# Mutating a minibinder against the phosphohistidine phosphatase SixA

The target is the phosphohistidine phosphatase SixA from Candidatus Kryptonia.

Target sequence: MILYLVRHADAEPKKPGMSDFERELTLNGRETTQKMAKALKKMGVKIDLIVSSPLVRAVQTAEIIQDVLNVGAEILKLNELIPGSDFMAFLSVISNLEAENILAVGHEPYLGEFLSWFICLSKPIEFEKNSVACVEVERFSQCGGDLKWFVNPEQILKLVE

Starting binder: GKSAFEKVKEQVEEYEKKVKKEPNPEQSKQALKMLKELLKKGVPMEIIPIRKTPKSLGIEVKPPQ

Folding the sequences together gives this model.
Amino acid sequence: MILYLVRHADAEPKKPGMSDFERELTLNGRETTQKMAKALKKMGVKIDLIVSSPLVRAVQTAEIIQDVLNVGAEILKLNELIPGSDFMAFLSVISNLEAENILAVGHEPYLGEFLSWFICLSKPIEFEKNSVACVEVERFSQCGGDLKWFVNPEQILKLVE
Amino acid sequence: GKSAFEKVKEQVEEYEKKVKKEPNPEQSKQALKMLKELLKKGVPMEIIPIRKTPKSLGIEVKPPQ
Repeated sequence: MILYLVRHADAEPKKPGMSDFERELTLNGRETTQKMAKALKKMGVKIDLIVSSPLVRAVQTAEIIQDVLNVGAEILKLNELIPGSDFMAFLSVISNLEAENILAVGHEPYLGEFLSWFICLSKPIEFEKNSVACVEVERFSQCGGDLKWFVNPEQILKLVE
Repeated sequence: GKSAFEKVKEQVEEYEKKVKKEPNPEQSKQALKMLKELLKKGVPMEIIPIRKTPKSLGIEVKPPQ
């Protein structure tokens, strides 16, 4: 199994009367996500299933990626990608999915903490918005991941110029 | 002395030889393709291996500061 971890794109600030759950992507966040997905396609990334935090900004990021990469399966919303969720709970859900290449859209600090825990890195890796990590799953446990590559939005923009 | 660009180019060439010997090289080929594309565009960068275990090296490509 290959797991691609993506931090959602730039989102509008919370407004009075709006819940954090409902915050949407900015126009710039949408444009950057389209470029990021085009870069992934150009580099040969193929995705079988997209999973996402149920927060609107994560789902919107996932939807853009789904469209650009032409992923036929419906996006699966996972509460296990909400900040503060248990890492083993996320791995348990993933281990039961019948997909080889899974892309997961989530949040900081959860993604950085999860990745560092999963690959047994002593320092957390920080995801900028639209950053992507590619991890090979060796075991569904702590230290069970093998990081293949990590790209940030600056590199993504250069890849599609 | 070798320039920073020439050092990165040599590191990419050595990495390519390693990738060709891997049993499941697909994700390493993704990384290699990204590195070659950035190098072709003349982007100043470093290859930073992300140590995890004795058997694996992650590769992060970032511009020099």

All structures and outcomes here are computed, and none has been confirmed by experiment.

## I59L

Binder I59, in strand 2, only grazes target K148, W149 and F150. What does I59L do to complex formation?

Prediction: Complex formation is strongly disfavoured, and no reliable pose emerges. Such light contacts do not explain the loss, though the strand may need the β-branched shape of isoleucine. The starting design remains the parent, on which the next variant is built.

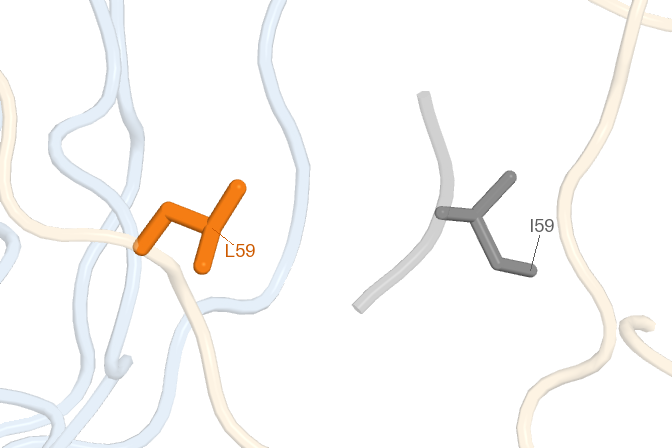
I59L laid onto the parent's pose, with the old side chain gray and the new one orange; target residues, blue in other close-ups, are too distant to draw. Each close-up shows one of several predicted models, with close polar atoms joined by dashes; the text follows the consensus of the predictions, so the two can differ.

## Q30L

Binder Q30, in helix 2, hydrogen-bonds to target Y4 and W149 and rests against V45 and W149. If the parent acquires Q30L, which way does binding move?

Prediction: Downward, most likely. The variant has no dependable pose. Leucine cannot make side-chain hydrogen bonds, which probably accounts for the loss.

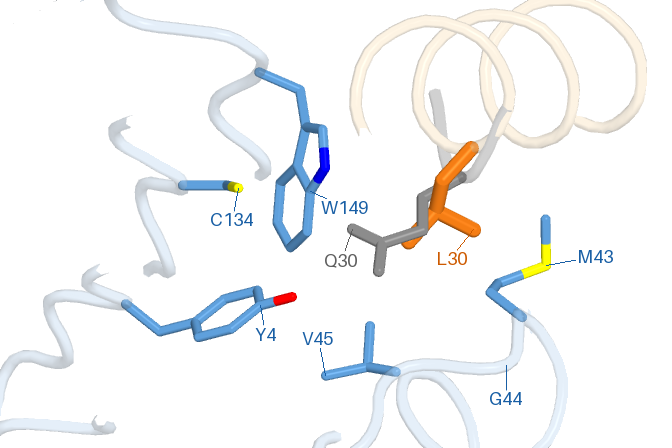
Q30L among target Y4, M43, G44, V45, C134 and W149.

## Q27E + M34Y + S56K

In binder helix 2, Q27 touches target I2, C134 and K148 and makes a backbone hydrogen bond to W149, while M34 contacts target M43, W149 and L159. Binder loop residue S56 hydrogen-bonds to target D146. True or false: Q27E + M34Y + S56K boosts affinity.

Prediction: False; modelled affinity falls sharply, and the binder cannot be placed reliably. Tyrosine may crowd the methionine's site, but any of the mutations could be responsible.

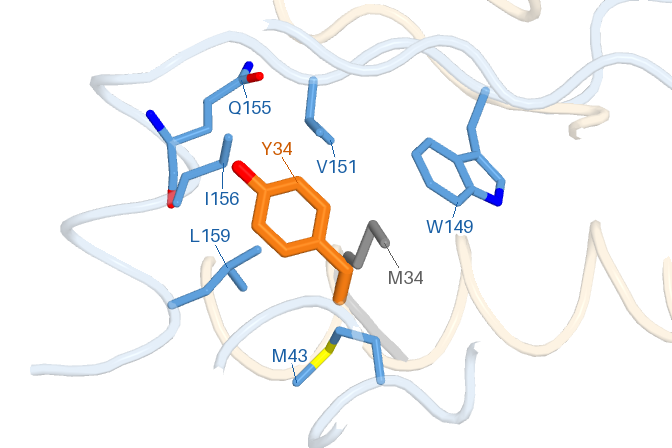
M34Y laid onto the parent's pose, near target M43, W149, V151 and L159.

## L38Y + S56R

Binder L38, in helix 2, lies against target L159, and binder S56 bonds from its loop to target D146. How does L38Y + S56R affect complex formation?

Prediction: It is strongly disfavoured, with no convincing pose. Both replacements are larger and may fit poorly, although their effects cannot be separated.

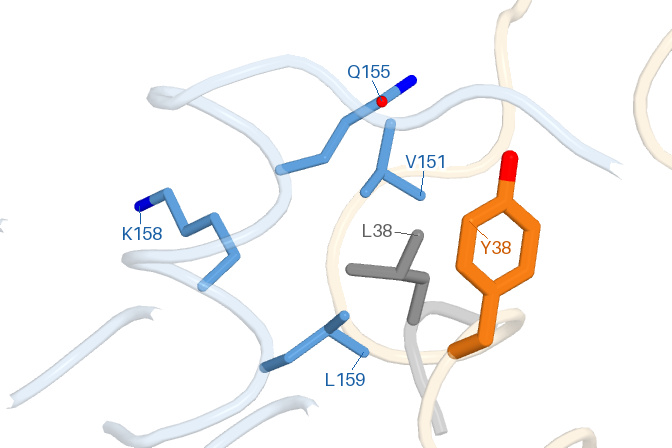
L38Y laid onto the parent's pose, near target V151, Q155, K158 and L159.

## Q27G + E37W + P63H

In binder helix 2, Q27 meets target I2, C134, K148 and W149, while E37 skims target L159. Binder loop residue P63 touches target E154. Where does binding go with Q27G + E37W + P63H?

Prediction: Upward, most likely, and this variant becomes the parent. The pose shifts. Binder G27 keeps the backbone bond to target W149, and binder H63 has no lasting contact. Binder W37 lies against target K42 and L159 and hydrogen-bonds to the L159 backbone. Those contacts may help, but no single mutation can be credited.

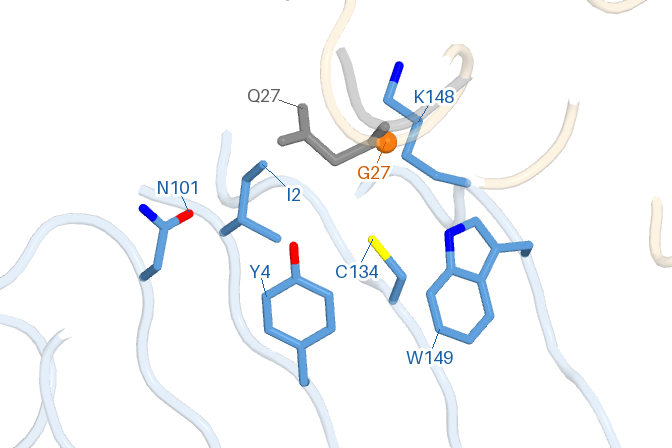
Q27G with target I2, Y4, N101, C134, K148 and W149.

## G27D + K33Y

In binder helix 2, G27 bonds through its backbone to target W149, and K33 leans on target M43. True or false: G27D + K33Y raises affinity.

Prediction: False; expected affinity drops steeply, and the pose is uncertain. Burying an aspartate may be costly, or the tyrosine ring may fit badly.

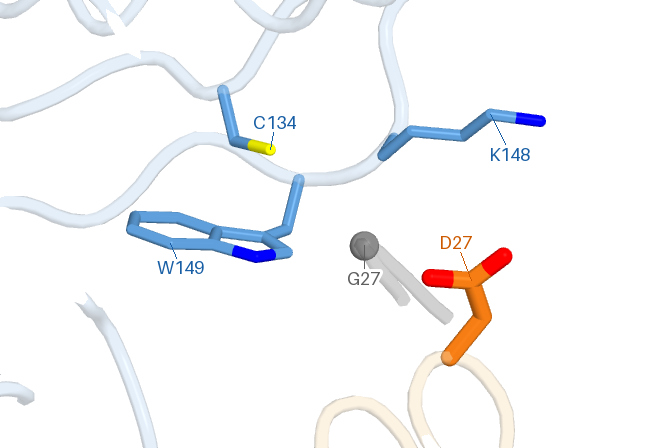
G27D laid onto the parent's pose, beside target C134, K148 and W149.

## E60L

Binder E60, in strand 2, makes only glancing contact with target S122. What is the outcome of E60L for complex formation?

Prediction: It is strongly favoured, and E60L is carried forward. Binder L60 nestles against target I125 and F150. The pose shifts, and binder I59 gains a backbone-to-backbone hydrogen bond with target K148 and contact with W149, though some contacts elsewhere are lost. Leucine probably suits this nonpolar patch better than a charged glutamate, letting the strands pair more closely.

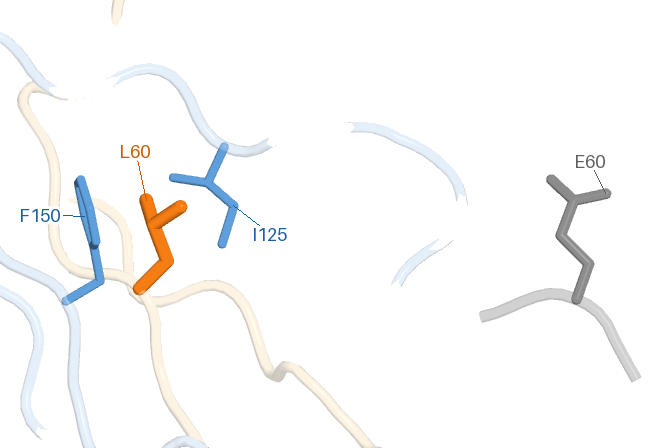
E60L beside target I125 and F150, with the old binder laid onto the new pose.

## M34F

Binder M34, in helix 2, now sits among target M43, V151 and L159. If the parent takes on M34F, how does binding move?

Prediction: Far downward, most likely. F34 keeps those partners and adds target Q155 and I156, but binder L60 loses target I125, and binder L38 and H63 lose contacts with target Q155. The rigid ring seems to make room for itself at the expense of the wider interface.

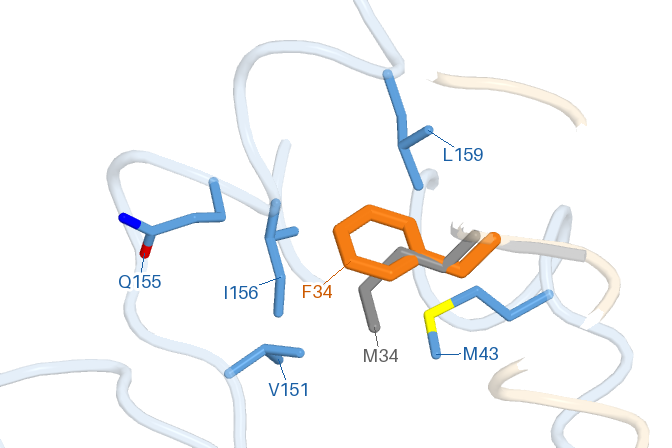
M34F among target M43, V151, Q155, I156 and L159.

## E22K + V43F + L57M

In the binder's loops, E22 forms a salt bridge with target K148, V43 touches target K158, and L57 brushes target K148. True or false: E22K + V43F + L57M improves affinity.

Prediction: False; computed affinity goes down. Binder F43 and M57 keep the old contacts, while binder K22 puts a positive charge near target K148. Turning attraction into repulsion is a plausible cause, though it is not tested alone.

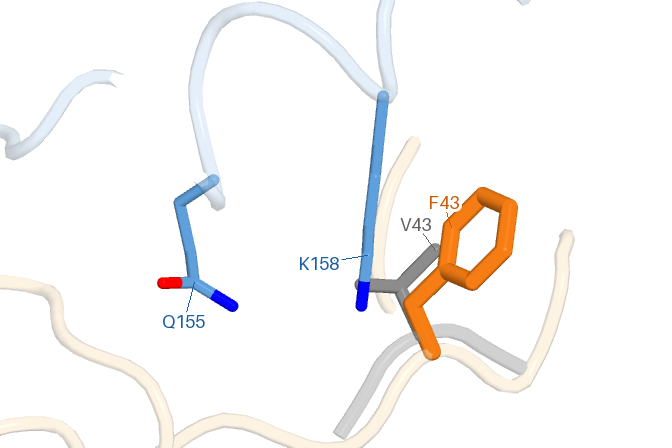
V43F beside target Q155 and K158.

## M45S

Binder loop residue M45 only just reaches target Q155. What does M45S do to complex formation?

Prediction: It is strongly disfavoured, leaving no trustworthy pose. The target contacts do not explain this; methionine may instead support the binder's own fold.

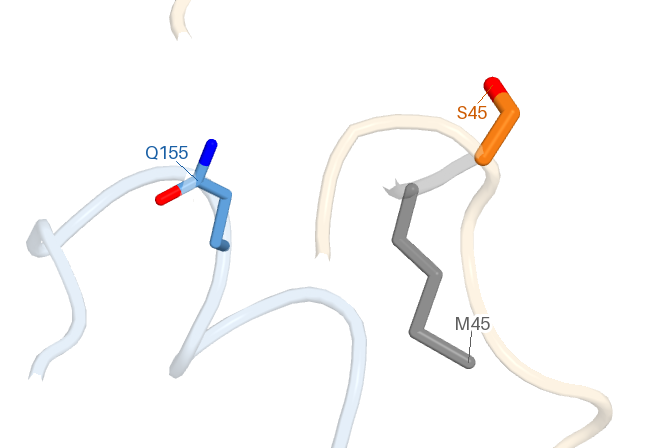
M45S near target Q155.

## Y15Q

Binder Y15, in helix 1, lightly touches target K148. Which direction does binding take with Y15Q?

Prediction: Steeply downward, most likely. Q15 has no steady partner on the target. Despite gains elsewhere, binder M34 loses target L159 and binder L60 loses target I125. The aromatic ring may hold the binding helix and strand in position.

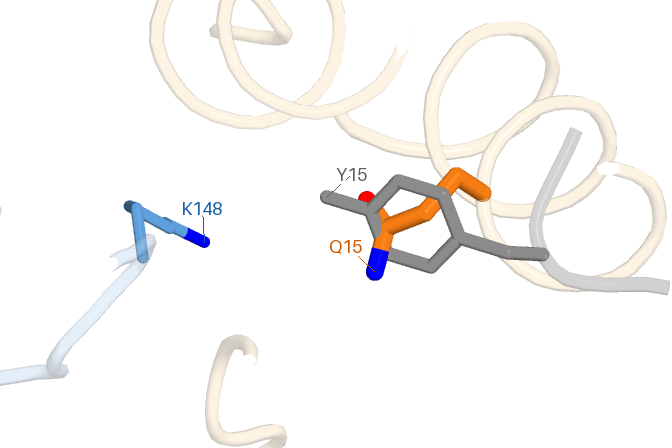
Y15Q near target K148.

## E22L + I50E + G58Q

In the binder's loops, E22 pairs with the charge of target K148, I50 rests on target L147, and G58 grazes both. True or false: E22L + I50E + G58Q boosts affinity.

Prediction: False; modelled affinity falls greatly, with no reliable pose. Removing a salt bridge, placing a charge against a leucine and replacing a flexible glycine could each contribute.

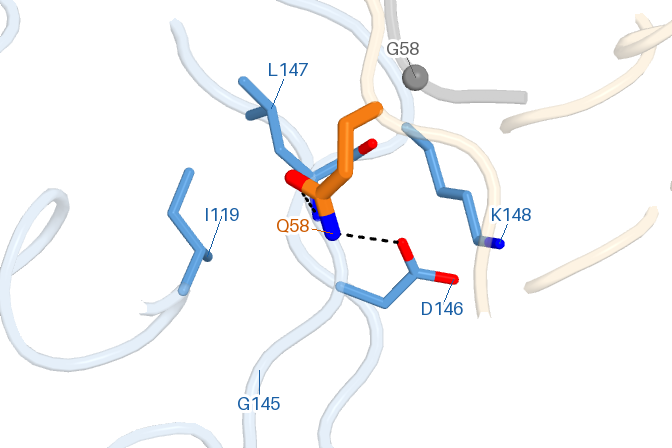
G58Q with target I119, G145, D146, L147 and K148.

## L38R + G58L

Binder L38, in helix 2, contacts target Q155 and L159, while binder loop residue G58 skims target L147 and K148. How does complex formation respond to L38R + G58L?

Prediction: It is strongly disfavoured, and the binder's placement is unresolved. Arginine may be ill suited to a largely nonpolar contact, or the loop may need glycine.

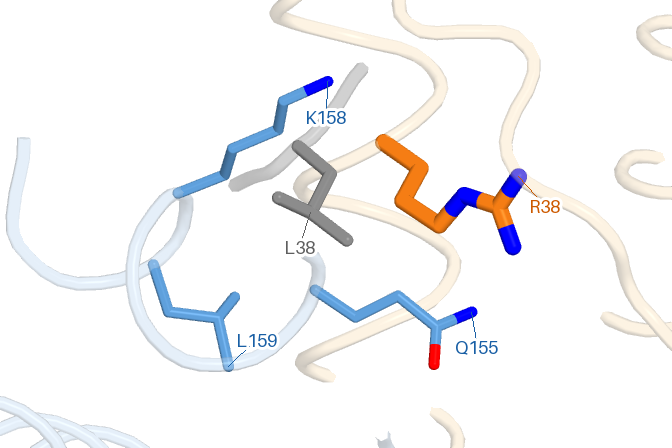
L38R beside target Q155, K158 and L159.

## M34I

Binder M34 reaches from helix 2 to target M43, V151 and L159. If the parent acquires M34I, where does binding go?

Prediction: Far downward, most likely. I34 touches target M43, W149 and V151 but not L159, and binder Q30 and L38 also lose contacts. Since phenylalanine fares badly too, the site seems to need methionine's slender, flexible shape as well as its nonpolar character.

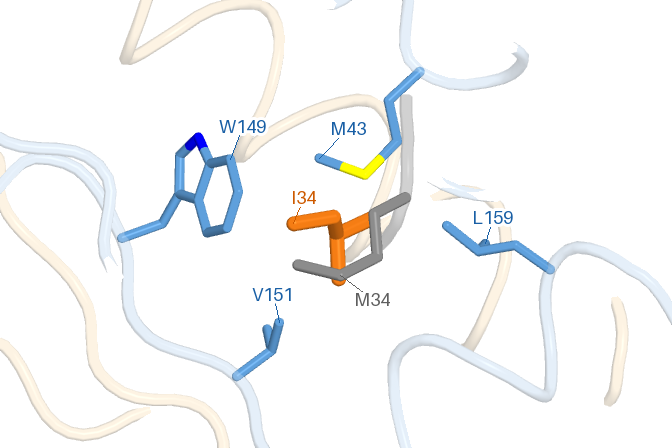
M34I among target M43, W149, V151 and L159.

## K33R

Binder K33, in helix 2, lies against target M43. True or false: K33R increases affinity.

Prediction: False; expected affinity stays about level, and the parent keeps K33. R33 retains the contact and adds a hydrogen bond to the backbone of target M43. That bond may gain little over bonding to water.

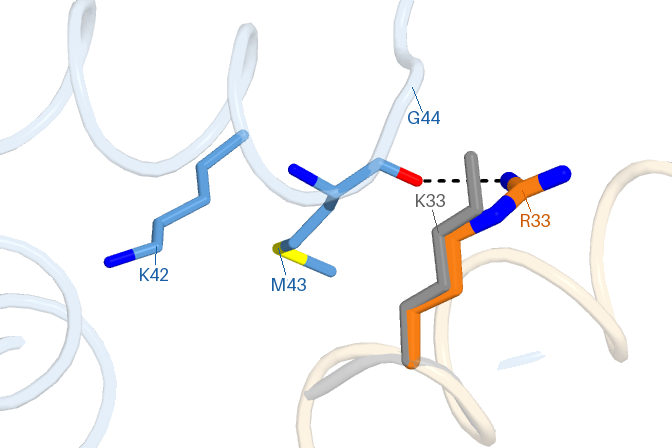
K33R beside target K42, M43 and G44.

## G27Q + W37D

In binder helix 2, G27 makes a backbone bond to target W149, and W37 rests on target K42 and L159. What does G27Q + W37D do to complex formation?

Prediction: It is favoured, and this variant becomes the parent. Binder Q27 keeps the backbone bond and regains target I2, C134 and K148. Binder D37 forms a salt bridge with target K42 and still touches L159, while binder K41 gains bonds to the backbone of target K158 and L159. Restored packing and the added polar contacts may both help, but neither mutation is isolated.

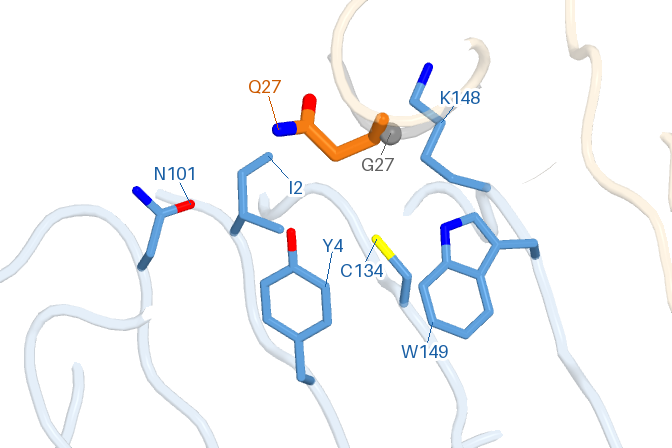
G27Q with target I2, Y4, N101, C134, K148 and W149.

## D37L

Binder D37, in helix 2, pairs with the charge of target K42 and touches L159. Which way does D37L move binding?

Prediction: Probably nowhere, so the parent keeps D37. L37 contacts both target residues without the salt bridge, and binder K41 trades its bonds to the target backbone for packing against L159. The salt bridge appears dispensable, perhaps because nonpolar contact compensates.

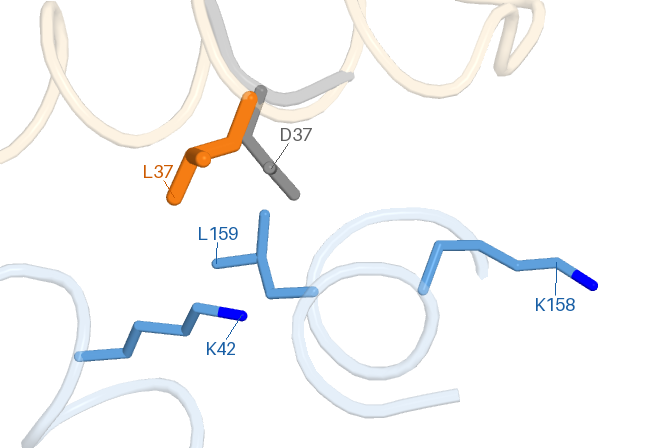
D37L beside target K42, K158 and L159.

## L38S + H63R

Binder L38, in helix 2, touches target Q155 and L159. Binder loop residue H63 now rests on and hydrogen-bonds to target E154, with a backbone bond to Q155. True or false: L38S + H63R boosts affinity.

Prediction: False; computed affinity drops sharply. In a shifted pose, binder S38 scarcely reaches target L159, and binder R63 finds no lasting partner. Either loss may loosen the hold on the target's last helix.

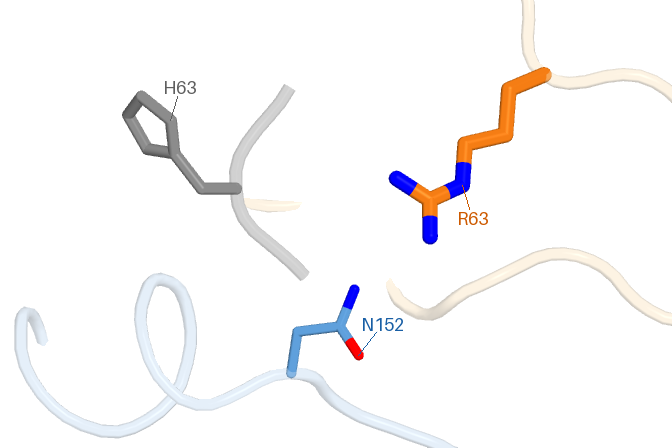
H63R near target N152, with the old binder laid onto the new pose.

## The resulting design

The best design overall is the G27Q + W37D variant. It differs from the start by E37D + E60L + P63H and is predicted to bind far better.

Final binder: GKSAFEKVKEQVEEYEKKVKKEPNPEQSKQALKMLKDLLKKGVPMEIIPIRKTPKSLGILVKHPQ

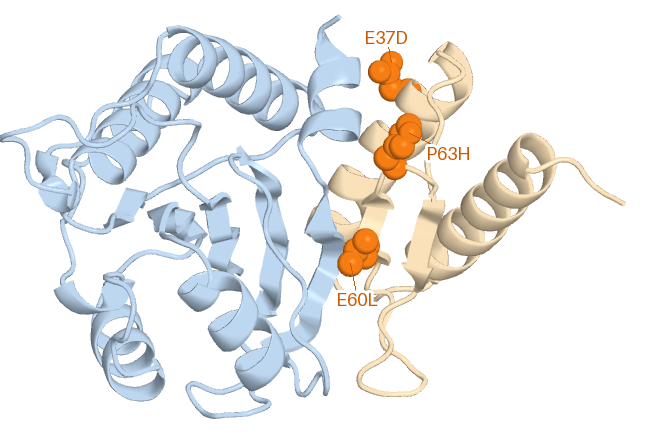
The final complex, with the target pale blue, the binder pale orange and the side chains that differ from the start as orange spheres.

## What this target wants from a binder

The predictions favour a helix laid across target M43, W149, V151 and L159, alongside a strand whose I59 and V61 pair with the backbone of target K148, F150 and N152. The clearest single gain is leucine at binder position 60, facing the nonpolar target residues I125 and F150.

On the binder's helix, they favour a hydrogen-bonding glutamine at 30 and a flexible methionine at 34. Glutamine at 27 and leucine at 38 also appear suitable, though these positions change only in combinations. Position 33 accepts lysine or arginine, and position 37 does about equally well with aspartate or leucine.

The predictions argue against phenylalanine or isoleucine at binder position 34 and leucine at 30. Less certainly, they discourage acidic residues at 27 or 50, positive charges at 22 or 56, and replacing G58. Light contact with the target does not make a binder position free to change: Y15Q, M45S and I59L each bring a large predicted loss.